# Designing a minibinder for an EF-hand protein

The target was an EF-hand domain-containing protein from Endopterygota, and the sequence used may be a single domain of it.

Target sequence: MMLRRAFSMFDSTKSGRIEKEKVRTILNTLGHTFDDHELDIMLKAEDTDGSGVLNFDSFFRVASHFQEEDAEALQKELKEAFRLYDKDEKGYIPTSCLREILHALDDQITPDQLDGMIAEIDTDGSGTVDFDEFMEMMTGD

Starting minibinder: SSSSERRVLRHYFREYFLLPLEKRKELEKAKTEKEREEIRKEYKKKLKKVLRSMFEFLREIRRARQ

Computed backbone of the complex, before any changes:
Amino acid sequence: MMLRRAFSMFDSTKSGRIEKEKVRTILNTLGHTFDDHELDIMLKAEDTDGSGVLNFDSFFRVASHFQEEDAEALQKELKEAFRLYDKDEKGYIPTSCLREILHALDDQITPDQLDGMIAEIDTDGSGTVDFDEFMEMMTGD
Amino acid sequence: SSSSERRVLRHYFREYFLLPLEKRKELEKAKTEKEREEIRKEYKKKLKKVLRSMFEFLREIRRARQ
């Protein structure tokens, strides 16, 4: 709700897009603290077409990263999400299953890119991601 | 990688894994097949964007290591 209002205030032409430089101003106006380097890499990552503007979806994704999180609600949602991938309730997801999902979403991802994404998830090289590893990865505790 | 890079990657993984759950919840609210088709198209676009943004981020990390 508050992020929608903030976006609308800075989208004065009602184009549905704001300059990515405005995100810093919005975060400062909302009183959020943020790491400048961290914000910069997220803005670059979201500006995939190099246009210098972000729609609300991209803005929200960046801004929500710096908002205070409800850890209890997040854990509940992540548990539900894990069940979508662990249909047999074995308590783990094979990294091969994750690889298939990522490739199906964007068939232009190279094997090297997929390996890099998998390596960031499967830090011990087990070939599976159990629920505890999934939660550790997702919550950082 | 730096702690900033790890935090950003975590955020994108959260988005990636939570979007199918959001889509399911939106589909449950829909009353017509037309609404369901619009939701499917919208979430397909959202998921593609998250993945592309994550890909660009990983590419930047690899370049910095070269």

Every structure and binding effect described here was computed, and none was measured.

Round 1. Lys49Ile changed a residue in the binder's second helix that lay against the target's Glu46 and hydrogen-bonded to its backbone and to Thr48. The mutation was predicted to impair binding, and the starting design remained the template, the best design so far on which each new mutation was made. No reliable bound structure emerged, so any reason is an inference: a branched, oily side chain may sit badly beside this polar patch.

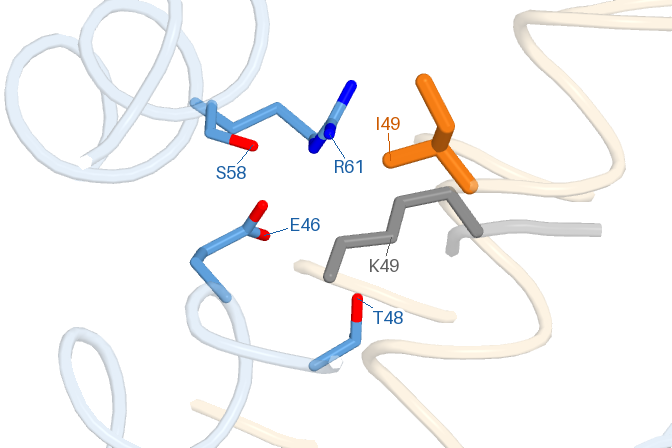
Lys49Ile beside target Glu46, Thr48, Ser58 and Arg61, with the old side chain in gray, the new one in orange and target residues in blue. Dashes in these pictures mark polar contacts in a single prediction; a bond that most other predictions lack is treated as absent in the text.

Round 2. Phe13Trp enlarged an aromatic residue in the binder's first helix that rested on the target's Ile121 and Met138. Computed binding went up sharply, and this design became the template. Tryptophan kept those contacts and reached target Met117, while the binder's Phe17 gained a contact with Ile121. The larger ring probably filled this hydrophobic surface better, as flexible methionines mold well around aromatic groups.

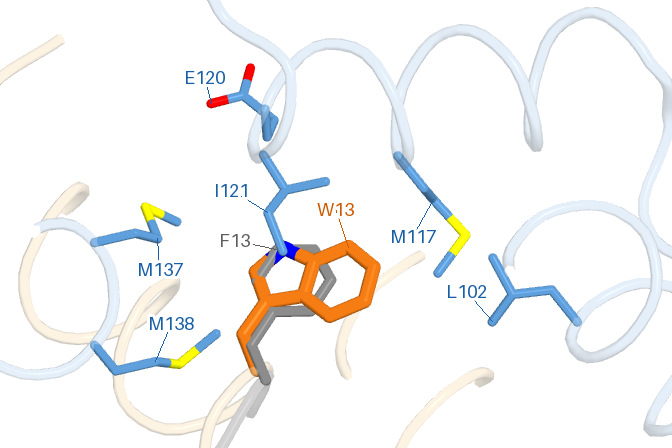
Phe13Trp among target Leu102, Met117, Glu120, Ile121, Met137 and Met138.

Round 3. Ser4Lys put a long, positive side chain near the start of the first helix, where serine touched the target's Glu38. Computed binding hardly moved, and the template kept its serine. Lysine formed a salt bridge with Asp35 in a target loop in place of the Glu38 contact. An exposed charge pair often gains little over contact with water, which may explain the even trade.

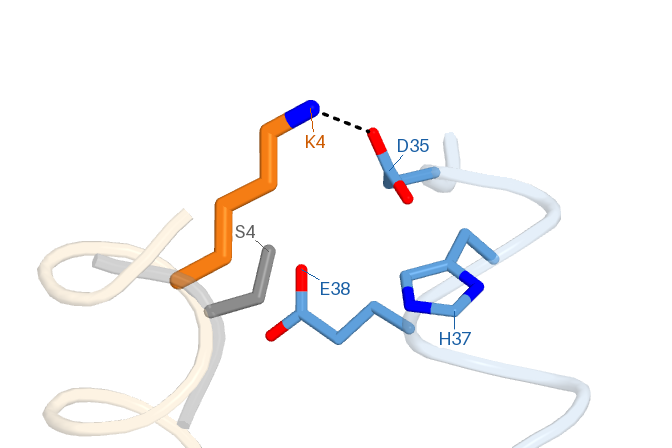
Ser4Lys near target Asp35, His37 and Glu38.

Round 4. Leu21Tyr replaced a first-helix leucine that leaned on the target's Glu77 and Glu80. This was predicted to be harmful, so it was dropped. Tyrosine touched both glutamates and added target Ala81, but the binder's Lys25 lost its salt bridge to Glu77. The rigid ring may have crowded a spot where neighboring charges needed to pair.

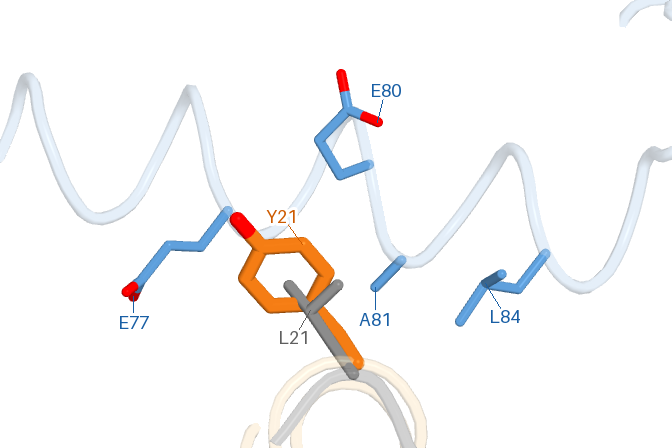
Leu21Tyr with target Glu77, Glu80, Ala81 and Leu84.

Round 5. Leu21His tried a smaller, polar ring at the same position against the target's Glu77 and Glu80. Computed binding went down, and leucine stayed. Histidine hydrogen-bonded to both glutamates and touched Ala81, yet the salt bridge from the binder's Arg24 to Glu80 disappeared. Both rings had added contacts of their own while a neighbor lost one, suggesting that leucine's shape suited this site better.

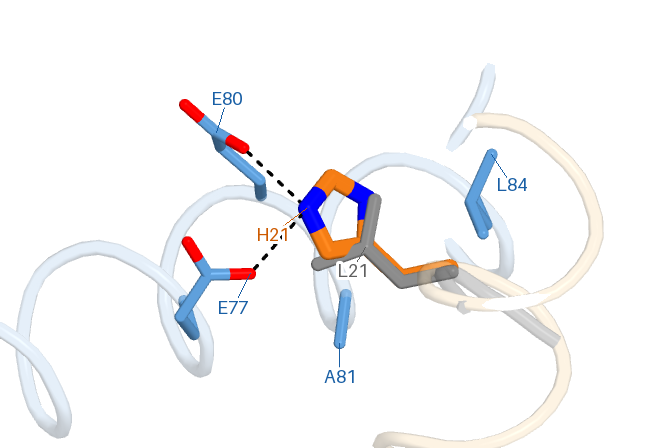
Leu21His with target Glu77, Glu80, Ala81 and Leu84.

Round 6. Arg7Tyr removed a first-helix arginine that lay along the target's Glu38 and formed a salt bridge with it. The mutation was predicted to impair binding and was not kept. Tyrosine touched target His65 instead, and the binder's Ser4 and His11 lost contacts too. A neutral ring could not replace the charge pair, which probably helped hold this end of the helix in place.

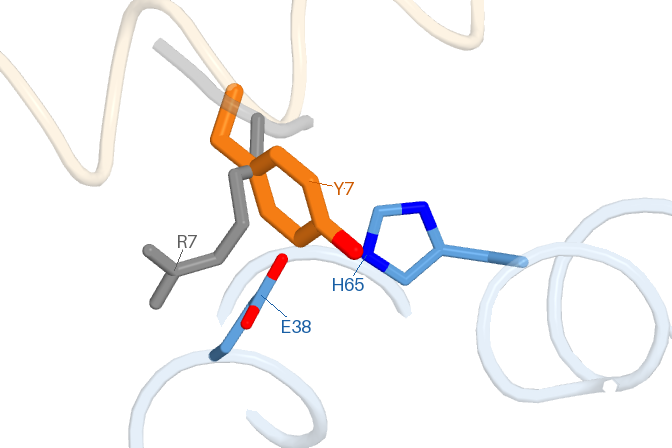
Arg7Tyr with target Glu38 and His65.

Round 7. Glu5Val altered a first-helix residue that only grazed the target's Ile41. Computed binding fell steeply, leaving the template as it was. Valine made no lasting contact with the target, and the binder's Ser4, Arg7 and Val8 all lost interactions with Glu38. The contacts of position 5 itself did not explain so large an effect. Glutamate is favorable near the start of a helix and valine is a poor helix former, so the mutation may have unsettled the segment that carried those neighbors.

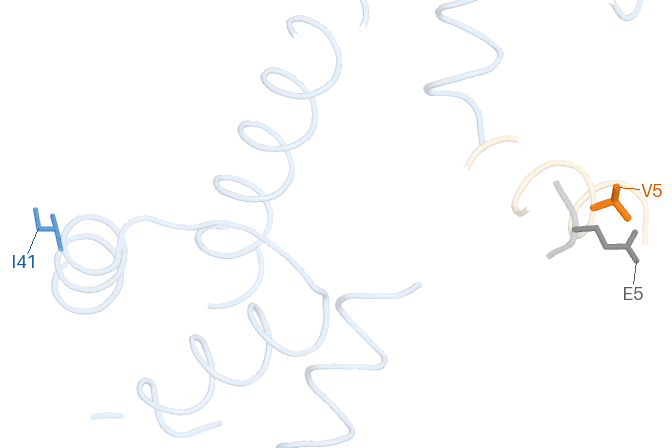
Glu5Val next to target Ile41.

Round 8. Arg24Glu reversed the charge of a first-helix residue that formed a salt bridge with the target's Glu80. It was predicted to be harmless, though without benefit, and arginine was retained. The new glutamate had no persistent target contact, while the binder's Leu21 gained one with Leu84. This salt bridge at the rim of the interface apparently contributed little, so its loss was unlikely to be the whole explanation for round 5.

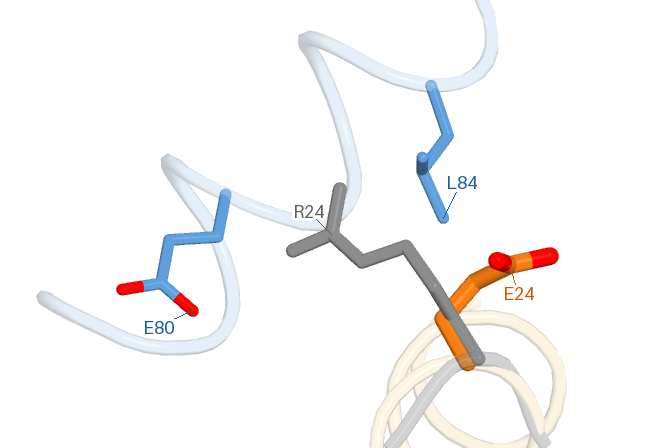
Arg24Glu near target Glu80 and Leu84.

Round 9. Phe55Ser took a large ring off the second helix, where it rested on the target's Gln113. Computed binding stayed about level, and the template was unchanged. Serine merely brushed target Gln113 and Met117. A ring lying on a polar surface residue was probably worth much less than one set among hydrophobic side chains, as at position 13.

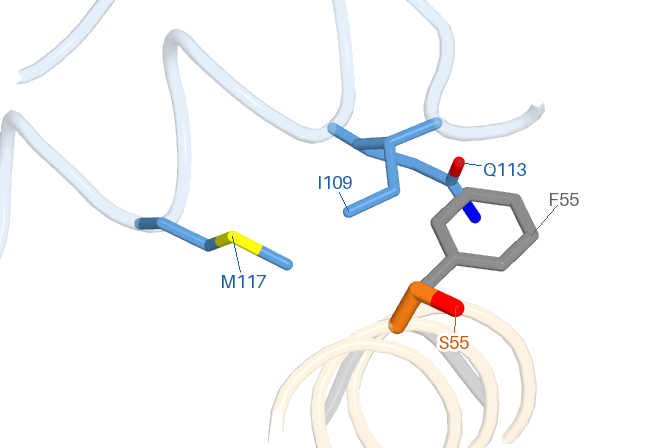
Phe55Ser beside target Ile109, Gln113 and Met117.

Round 10. Leu58Arg introduced a positive charge in the second helix, where leucine touched the target's Met117 and Glu120. The mutation was predicted to improve binding and joined Trp13 in the template. Arginine gave up the Met117 contact and formed a salt bridge with Glu120, and farther away the binder's His11 gained a hydrogen bond to target Ser64. The likely advantage was that an acidic group now had a complementary charge beside it in place of an oily neighbor.

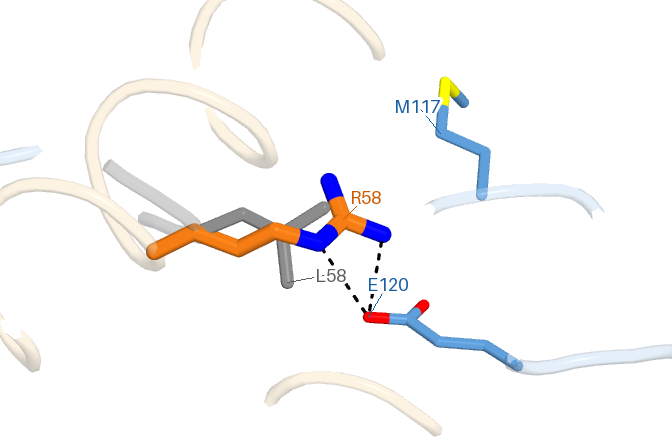
Leu58Arg with target Met117 and Glu120.

Round 11. Ser4His returned to the start of the first helix, where serine now hydrogen-bonded to the target's Glu38. Computed binding went down a long way, and the mutation was discarded. Histidine found no stable partner, and the binder's Val8 lost its contacts with target Glu38, Met42 and His65. Since lysine had been tolerated here, size alone was an unlikely cause. The stiffer ring may have shifted the helix end while offering no replacement interaction.

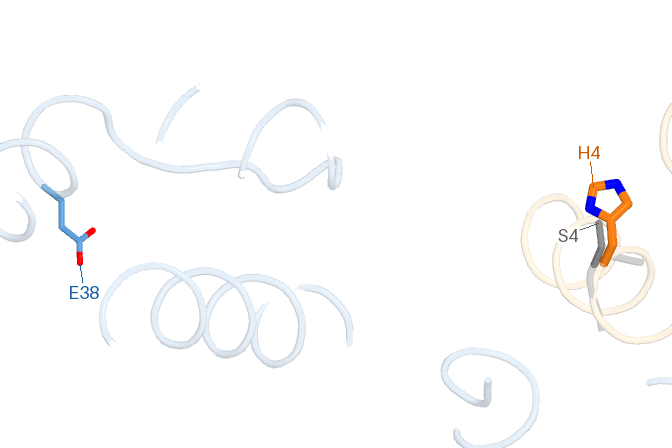
Ser4His beside target Glu38.

Round 12. Arg14Tyr replaced a first-helix arginine that formed a salt bridge with the target's Glu69, lay against Leu74 and Met138, and hydrogen-bonded to the Met138 backbone. It was predicted to be very harmful, and arginine stayed. The complex could not be modelled with confidence. Arginine offers both a nonpolar stem and a charged, hydrogen-bonding tip, a combination that tyrosine presumably could not reproduce.

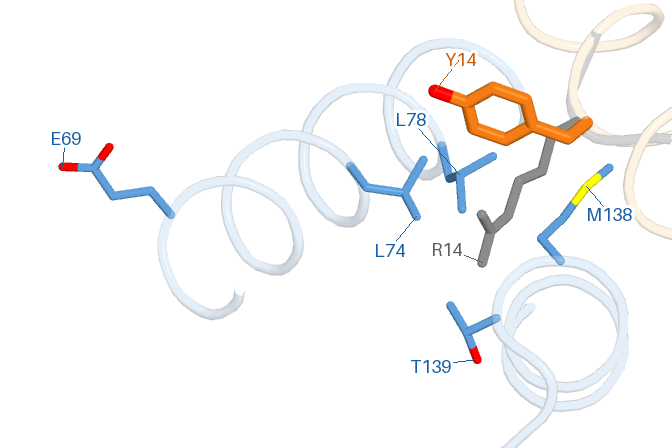
Arg14Tyr among target Glu69, Leu74, Leu78, Met138 and Thr139.

Round 13. Ser4Lys was tried again, this time on the template carrying Arg58, in which serine hydrogen-bonded to the target's Glu38. Once more computed binding was essentially unchanged, and the mutation was left out. Lysine paired with target Asp35 as before. Unlike histidine, it apparently had the reach and flexibility to find another acidic partner and make up for the lost bond.

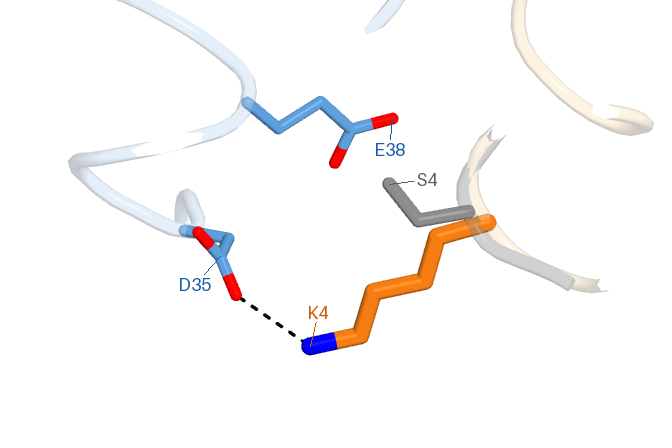
Ser4Lys with target Asp35 and Glu38.

Round 14. Arg14Phe put a purely hydrophobic ring in place of the arginine that engaged the target's Glu69, Leu74 and Met138. This was predicted to impair binding severely, so the template stood. As with tyrosine, there was no trustworthy bound structure to inspect. The shared result suggested that an aromatic ring, with or without a hydroxyl, could not stand in for arginine's charge and backbone hydrogen bond.

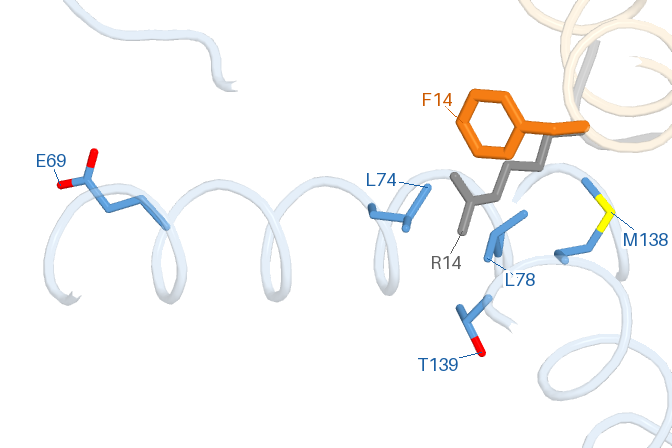
Arg14Phe among target Glu69, Leu74, Leu78, Met138 and Thr139.

Round 15. Lys49Gly removed the second-helix side chain that touched the target's Glu46 and hydrogen-bonded to its backbone and to Thr48. Computed binding held roughly steady, and lysine remained in the template. Glycine made only a glancing contact with target Arg61, while the binder's Lys46 gained a salt bridge to target Asp57. The bonds made by Lys49 thus seemed dispensable, and the setback in round 1 more likely came from adding isoleucine than from losing lysine.

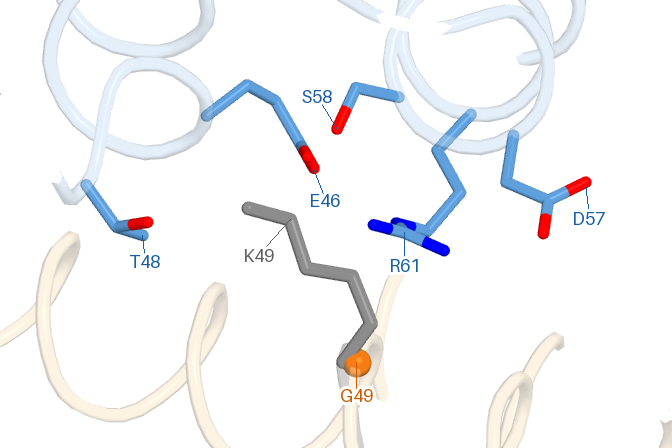
Lys49Gly near target Glu46, Thr48, Asp57, Ser58 and Arg61.

Round 16. His11Phe changed a first-helix residue that touched the target's Ser64 and His65 and hydrogen-bonded to Ser64 and the Arg61 backbone. Computed binding went up, and the mutation was carried into the template. Phenylalanine made neither hydrogen bond but nestled against target Met42, Arg61, Ser64 and His65, and the binder's Val8 gained a contact with Ile41. A nonpolar ring probably suited this site because it could cover the methionine without burying polar atoms of its own.

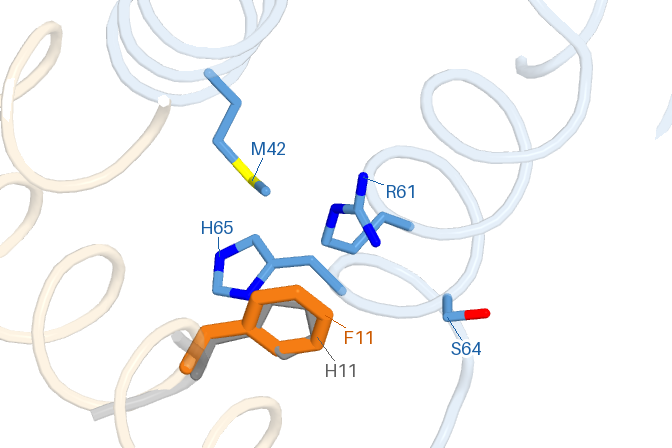
His11Phe among target Met42, Arg61, Ser64 and His65.

Round 17. Lys45Arg exchanged one positive residue for another at a second-helix position with no lasting target contact. The mutation was predicted to be neutral and was not adopted. Arginine only just reached the target's Asp57, probably too loosely to matter.

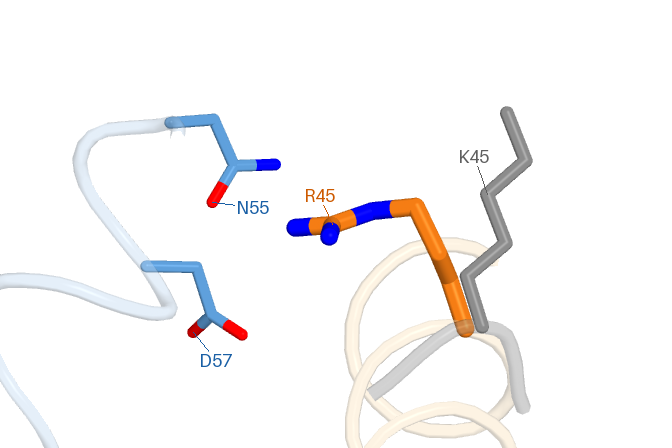
Lys45Arg near target Asn55 and Asp57.

Round 18. Lys25Arg modified a first-helix residue that formed a salt bridge with the target's Glu80. There was no appreciable change in computed binding, so lysine was kept. Arginine bridged to both Glu77 and Glu80. As in round 8, charge pairs along this rim seemed to count for little, perhaps because water competed for them.

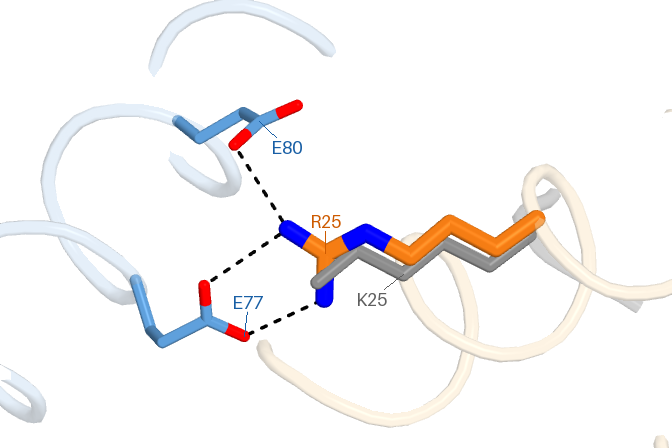
Lys25Arg with target Glu77 and Glu80.

The best design overall was the template from round 16, carrying Phe13Trp, Leu58Arg and His11Phe. Its predicted binding was far better than that of the starting design, and its interface was modelled with confidence.

Final minibinder: SSSSERRVLRFYWREYFLLPLEKRKELEKAKTEKEREEIRKEYKKKLKKVLRSMFEFRREIRRARQ

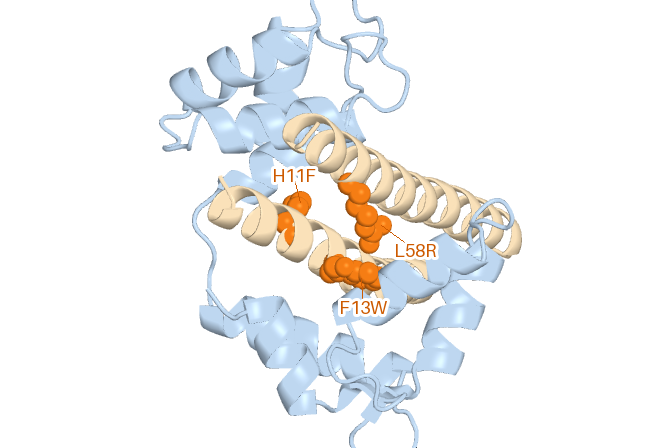
The whole final complex, with the target in pale blue, the binder in pale orange and the side chains that differ from the start as orange spheres.

For this target, the predictions favored a first helix with large aromatic side chains facing the methionine-rich surfaces. Tryptophan at binder position 13 gave the largest predicted gain, covering target Met117, Ile121, Met137 and Met138 and, in the final model, hydrogen-bonding to Glu120. Phenylalanine was preferred to histidine at position 11, against target Met42 and His65. The binder's Phe17 also sat among hydrophobic residues, including target Tyr85, Leu98 and Phe134, although it was never varied.

Around that core, the predictions favored arginine at binder positions 14, 7 and 58, paired with target Glu69, Glu38 and Glu120 respectively. They also favored keeping leucine at 21, glutamate at 5, and serine or lysine at 4. Binder positions 24, 25, 45 and 55 tolerated the substitutions tried, as did 49 with glycine, and extra salt bridges at the rim brought no clear predicted gain. The changes to avoid were aromatic rings in place of Arg7, Arg14 or Leu21, histidine at 4, valine at 5 and isoleucine at 49.